# Designing a nanobody against an HD superfamily phosphohydrolase

The target is a predicted metal-dependent phosphohydrolase of the HD superfamily, from Sphingobacteriaceae: MKHAFLFLLVMATTLANAVADDGARLKATYLEILKPYGADEALLDRCWEEVVEAYTGPRRHYHNLEHLANFERHLHSCKDSLEDFETAYLAMIYHDVVYFTTDGTNEDQSAAFADRHLALLGYPADKVARCHALIMATKTHAGSTDSDTNYFVDADMAILGADPAAYQRYVANIRQEYGASPQFDRGRQRVLQHFLDMDRLFKTDLFFDRFEKQARKNIAAELRSLQAN

The starting nanobody, numbered sequentially along its chain: EVQLVESGGGLVQPGGSLTLSCAASGSTIDKYPMAWYRQAPGKKRELVAGIFRLGAAAYMDSVKGRFTISRDNAKNSVYLQMNSLRAEDTAVYYCAAIEGFRADGDADYWGQGTLVTVSS

Modelled complex:
Amino acid sequence: MKHAFLFLLVMATTLANAVADDGARLKATYLEILKPYGADEALLDRCWEEVVEAYTGPRRHYHNLEHLANFERHLHSCKDSLEDFETAYLAMIYHDVVYFTTDGTNEDQSAAFADRHLALLGYPADKVARCHALIMATKTHAGSTDSDTNYFVDADMAILGADPAAYQRYVANIRQEYGASPQFDRGRQRVLQHFLDMDRLFKTDLFFDRFEKQARKNIAAELRSLQAN
Amino acid sequence: EVQLVESGGGLVQPGGSLTLSCAASGSTIDKYPMAWYRQAPGKKRELVAGIFRLGAAAYMDSVKGRFTISRDNAKNSVYLQMNSLRAEDTAVYYCAAIEGFRADGDADYWGQGTLVTVSS
């Protein structure tokens, strides 16, 4: 009785600390990138609050702060290959800030959201435009002649090549966001088949070598499961 | 808390323009994300455009590029500039205020609506 209660209390405290650590780390890096461009701290804090509110909404089962923290780790893993890490980091922060499960313009509008915030914060206009383009690239995850774009979209897609347990959690969370339905299942099947039809999912050698094989296994297994229904 | 009153609706020909206004009272709109919704006959109410506290805007696909949402906190007002109007834009338009930021949430405070009719 006492050991079970103490165990549950320790588990709850540990989980809360992990979530707070992710949010705090993301904020600290966001501020570190943007403070040199001259915006006051109150404006930086207000912009960050809007970002956090977006990613902690009640329907954000996958597109949340944990997704950003995972994406952040993948951007760090390729940091030496990125020409503009600061802009890739900011693009990661903003890329899903607007998310409607019924619209096809989430990326367009997330990019516009980033444009507004970054302009207010004094981020250079050419880097704002580069952030916009990185966010837009997550719409199709197509290959690009721009190296940073290829690393960025690969980092966003790295979850597809996760170990099977992590992939299954991702699948469950996505279904929960969309509200499991026949319409969602049909759309998911089309997306998964499209991925399997590509010659390669990951555009960069770094991400291809790490994730391509497992991603194809994960996707094929999910597609078979959806088709058995 | 916040009271919202829309104006500017009316009859307009296809391709025409209208500006909708939303005057707020009882509270200042600088506390709220603001939005325009519309409801066509026999349809459910749908989000048309939203504007966040710091001025970032979002639009439904069918109005993007034709409609512009703006806010004037000094006048405690929100506007919807509607250009290149089409018959399918015919609806009652509602101004709304959202308590807290919710990109995909419903609104908490509503106006009574203003009718826009696009007809030749």

Every structure and outcome here comes from a prediction model, and no binding has been measured.

## CDR2 and the target's helices

In round 1, the binder mutations R53A/G55N/Y59H/A103N are computed to be unfavorable relative to the starting design, our template. In the template, R53 of CDR2 forms salt bridges with target E50 and E53, while the other three positions only graze the target. The variant cannot be placed with confidence. Losing a positive charge beside two glutamates is a plausible cause, though not an isolated one.

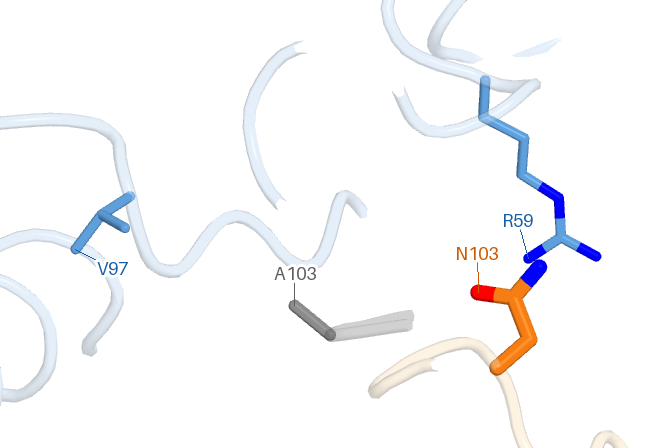
A103N overlaid on the template pose near target R59 and V97, with the old side chain gray, the new one orange and target residues blue. Throughout, dashed lines are the polar contacts of just the one model drawn; a bond that most other predictions lack is treated as absent in the text.

Round 2 tries L54Y alone, which is computed to be unfavorable. Binder L54 lies against target C47 and E50 and makes a backbone hydrogen bond to target R116. With tyrosine, no reliable pose emerges, suggesting that this site suits a leucine better than a larger, rigid ring.

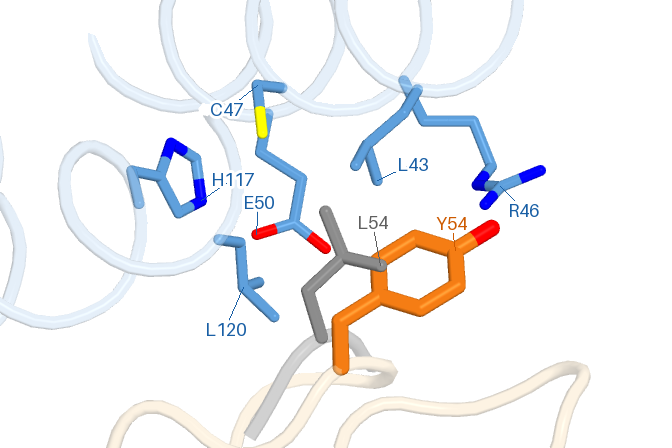
L54Y overlaid on the template pose among target R46, C47, E50, H117 and L120.

For R53Y/A58D/F101T/D104L in round 3, the computed effect is unfavorable. Besides removing the arginine, this set changes A58, which rests on target Q109, and F101 of CDR3, which covers target E53 and A54. Binder D104 only brushes target R59 and F100. The new pose is uncertain, and no single mutation can be blamed.

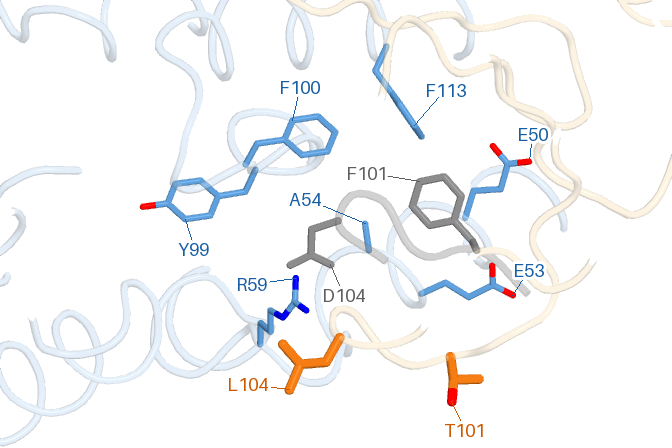
F101T/D104L overlaid on the template pose near target E53, A54, R59 and F100.

Round 4 brings F52V/A56D/Y59Q/G100H, also computed to be unfavorable. Binder F52 and A56 both lean on target F113, and A56 also meets target R116. The variant has no dependable pose, but shrinking one neighbor of that aromatic ring and charging the other could spoil a nonpolar contact.

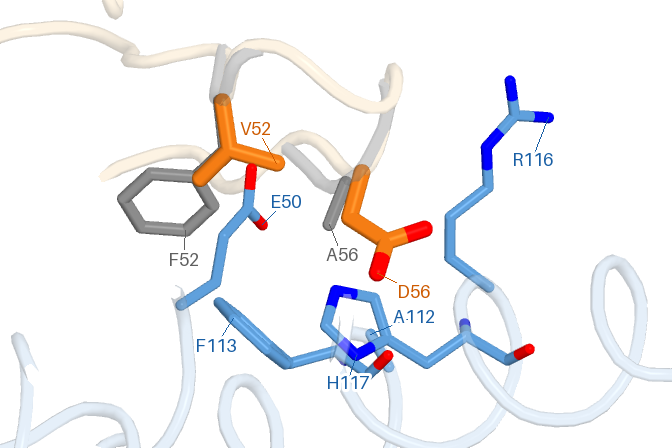
F52V/A56D overlaid on the template pose around target F113, R116 and H117.

In round 5, R53Y/L54Q/G55E/F101W is computed to be unfavorable, and its placement is unresolved. CDR2 loses a positive charge, gains a negative one and trades leucine for a polar amide. That chemistry seems poorly suited to the acidic helix bearing target E50 and E53, though the bulkier tryptophan may also contribute.

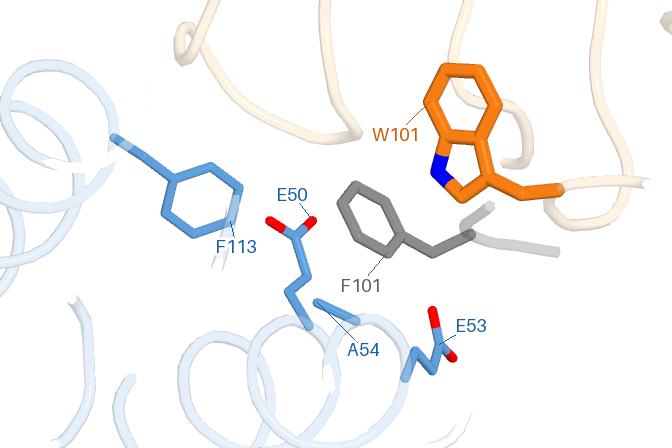
F101W overlaid on the template pose beside target E50, E53, A54 and F113.

The pair R53Y/A56D, in round 6, is computed to be unfavorable and yields no trustworthy pose. An aspartate might seem a good partner for target R116, but it would also sit against target F113, where burying a charge is probably costly. The loss of the binder's R53 salt bridges is an equally possible cause.

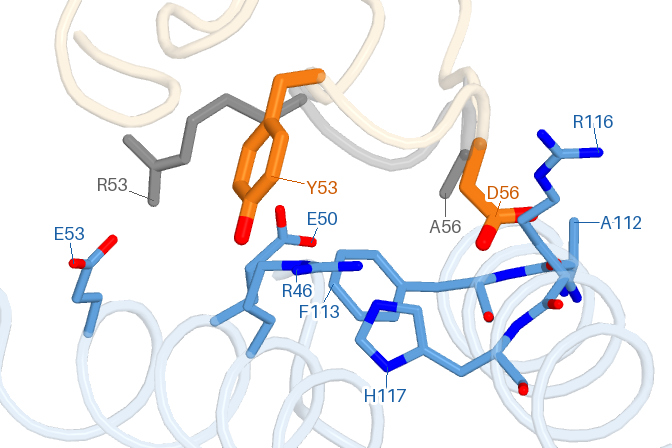
R53Y/A56D overlaid on the template pose near target E50, E53, F113 and R116.

Round 7 tests R53F/G55R, and the computed result is unfavorable. The loop keeps its net charge, but its arginine moves from beside the target glutamates to a position that skims target R116. With the new contacts uncertain, we can only infer that the location of the charge matters.

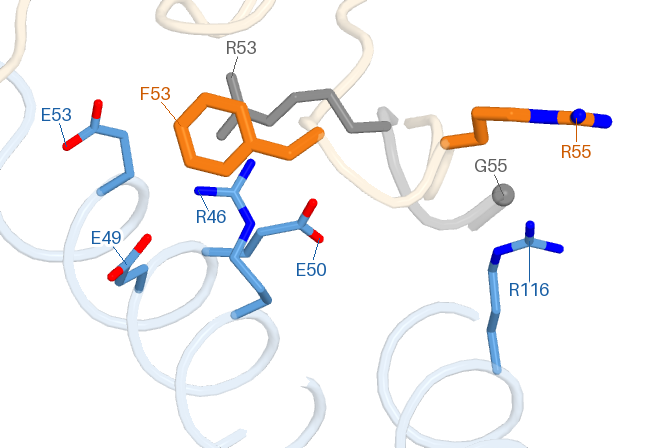
R53F/G55R with target R46, E49, E50, E53 and R116.

F52N/R53K/A56E/D104W, in round 8, is computed to be unfavorable, again without a reliable pose. Lysine preserves the charge at binder position 53, but both CDR2 residues facing target F113 become polar, and CDR3 exchanges an aspartate for a bulky ring. Any of these could matter. The starting design remains the template.

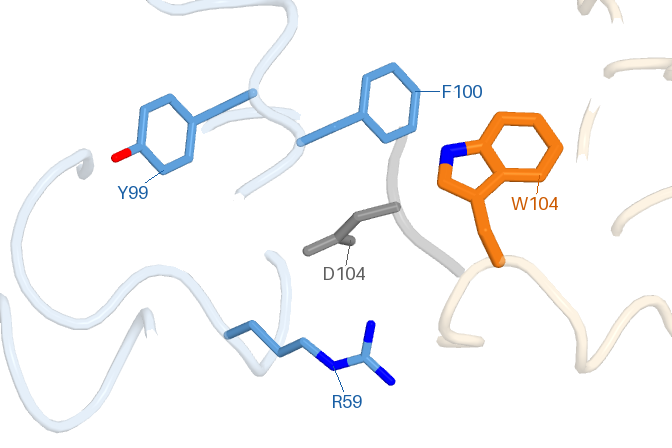
D104W overlaid on the template pose near target R59, Y99 and F100.

## CDR3, CDR2 and the surface around target F100

Round 9 makes the single mutation G105L, which is computed to be strongly favorable and gives the new template. The glycine has no stable contact, and the leucine only brushes F100 in a target loop. Meanwhile, binder R53 loses its salt bridge to target E50. These contacts do not explain so large a gain; perhaps replacing a flexible glycine steadies CDR3.

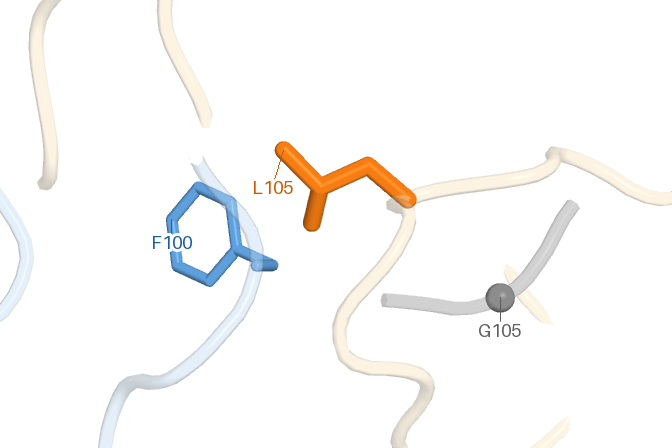
G105L beside target F100.

In round 10, L54N/Y59F is computed to be strongly unfavorable. In this template, L54 nestles against target R46, C47 and E50, and Y59 has a backbone hydrogen bond to target Q109. The variant finds no convincing pose. Asparagine may give up useful nonpolar packing, although the missing tyrosine hydroxyl cannot be ruled out.

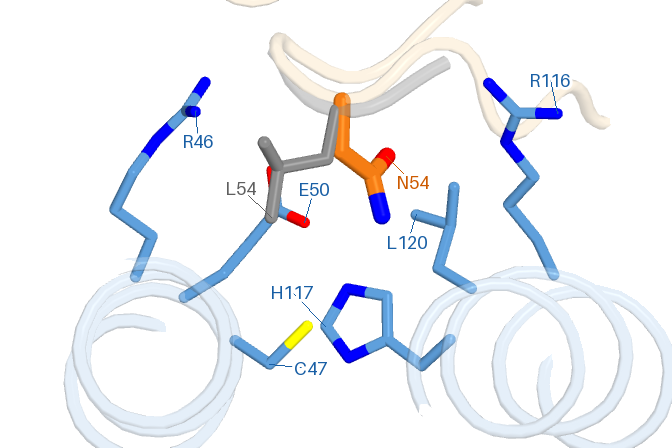
L54N overlaid on the template pose among target R46, C47, E50 and R116.

Round 11 introduces A58V/F101K, computed to be favorable, and both mutations join the template. Where A58 touches target F100, the larger valine reaches target V98, F100 and Q109. Binder position 101 gives up target A54, stays against target E53 and gains a salt bridge to target E49. Either the fuller packing or the new charge pair could account for the gain.

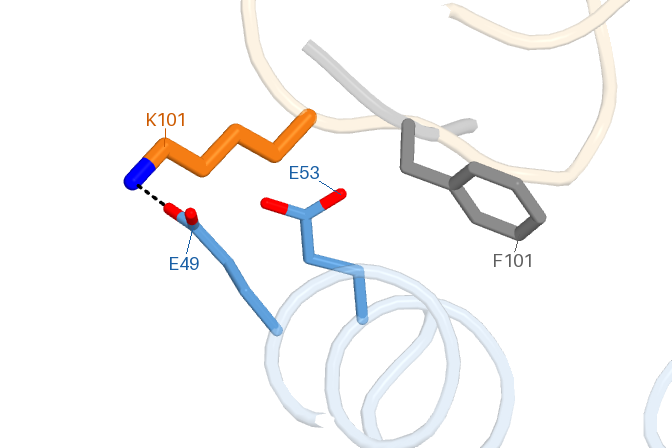
F101K near target E49 and E53, with the old binder overlaid on the new pose.

With A57T/K101M/R102H/A103L in round 12, the computed change is favorable, and all four are carried forward. Binder M101 lacks the lysine's salt bridge but settles against target E50, E53, A54 and F113. H102 gains a contact with target P58, position 103 shifts from target A54 to F100, and T57 has no lasting contact.

The binder's unchanged D104 and L105 now rest on target F100 and R59, respectively. Broader CDR3 packing appears to outweigh the lost charge pair, though no one mutation can take the credit.

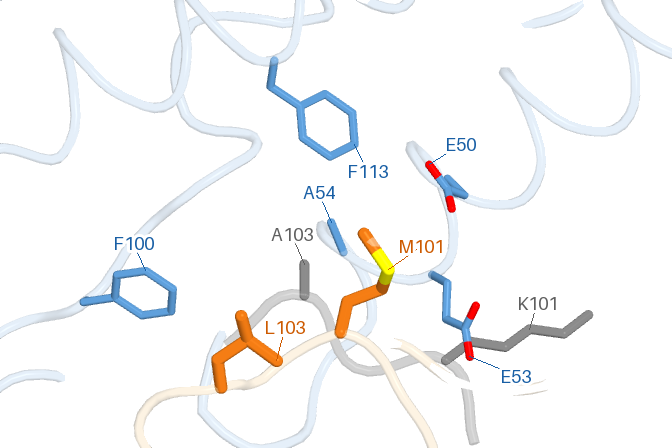
K101M/A103L near target E50, E53, A54, F100 and F113, with the old binder overlaid on the new pose.

## Binder position 104 and the two contact loops

D104S, alone in round 13, is computed to be strongly unfavorable. Both aspartate and serine lie against target F100, so the contacts leave the drop unexplained. The carboxylate may complement nearby target R59 or help shape CDR3, but both ideas are conjecture.

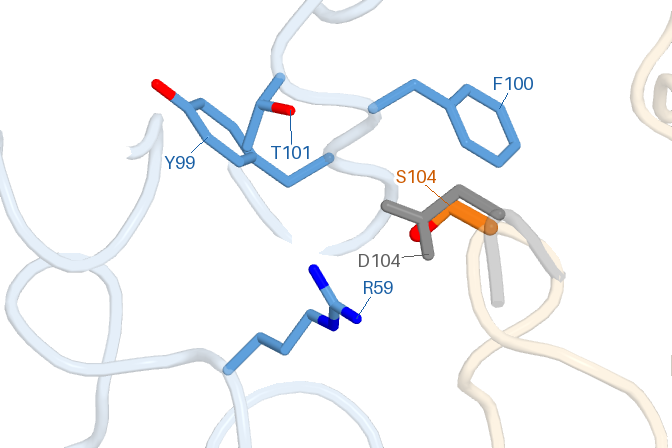
D104S with target R59, Y99, F100 and T101.

Round 14 combines F52P/L54F/Y59W/D104T, for a computed effect that is strongly unfavorable. The template residues engage target F113, the helix around C47, Q109 and F100, respectively, while the variant cannot be positioned reliably. Proline may distort CDR2, and the set also repeats two features of earlier losses: a ring at position 54 and no carboxylate at 104.

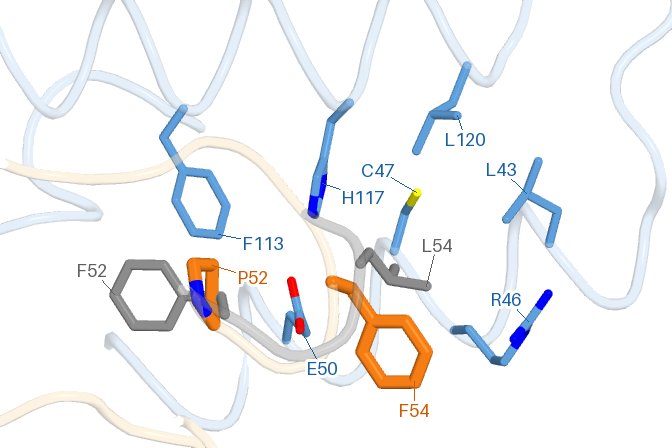
F52P/L54F overlaid on the template pose near target C47, E50, F113 and H117.

In round 15, R53K/G55Q/M101H/D104M is computed to be strongly unfavorable. Binder K53 keeps a backbone hydrogen bond to target E50 but loses the salt bridges to target E50 and E53, both present in this template. H101 merely grazes target E53, and binder L103 loses its packing against target F100. New contacts from Q55 to target R116 and from M104 to target Y99 apparently fail to compensate.

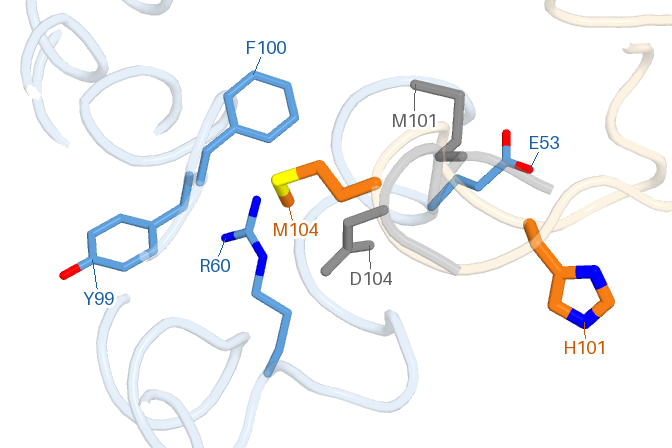
M101H/D104M near target E53, R60, Y99 and F100, with the old binder overlaid on the new pose.

## The whole interface

The best design is the template from round 12, which differs from the start by A57T/A58V/F101M/R102H/A103L/G105L. Together these mutations are computed to be strongly favorable, and the interface is predicted with confidence.

Its sequence: EVQLVESGGGLVQPGGSLTLSCAASGSTIDKYPMAWYRQAPGKKRELVAGIFRLGATVYMDSVKGRFTISRDNAKNSVYLQMNSLRAEDTAVYYCAAIEGMHLDLDADYWGQGTLVTVSS

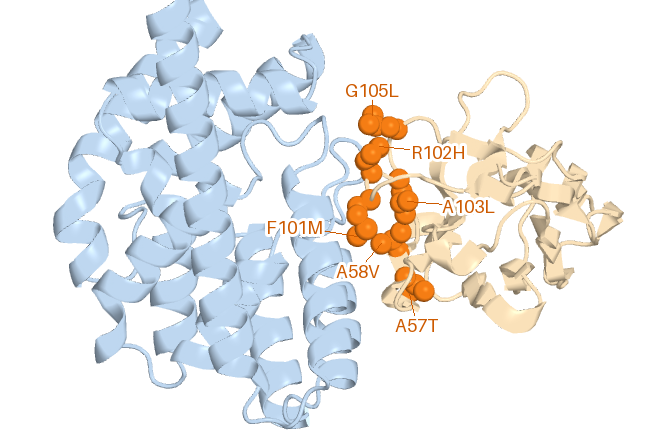
The final complex, with the target pale blue, the binder pale orange and side chains that differ from the start as orange spheres.

In CDR2, the predictions favor arginine at 53 facing target E50 and E53. Every variant replacing it fares worse, even with lysine, although it is never changed alone. They also favor leucine at 54 against target C47, and nonpolar F52 and A56 around target F113. Valine at 58, gained as part of a pair, fits among target V98, F100 and Q109. Binder Y59 adds a backbone hydrogen bond to target Q109, while framework L47 and D61, never varied, rest on target F100 and T105.

In CDR3, the clearest preferences are leucine over glycine at 105 and aspartate over serine at 104, each shown by a single mutation. Flexible, nonpolar M101 between the target helices, H102 on target P58 and L103 on target F100 are supported only as a group.

The predictions argue against removing the charges at binder positions 53 and 104, placing aromatic or polar side chains at 54, and putting acidic ones at 56, though much of this evidence comes from combined mutations. Overall, they favor broad nonpolar packing around target F100 and F113, with a well-placed positive charge facing the acidic helix.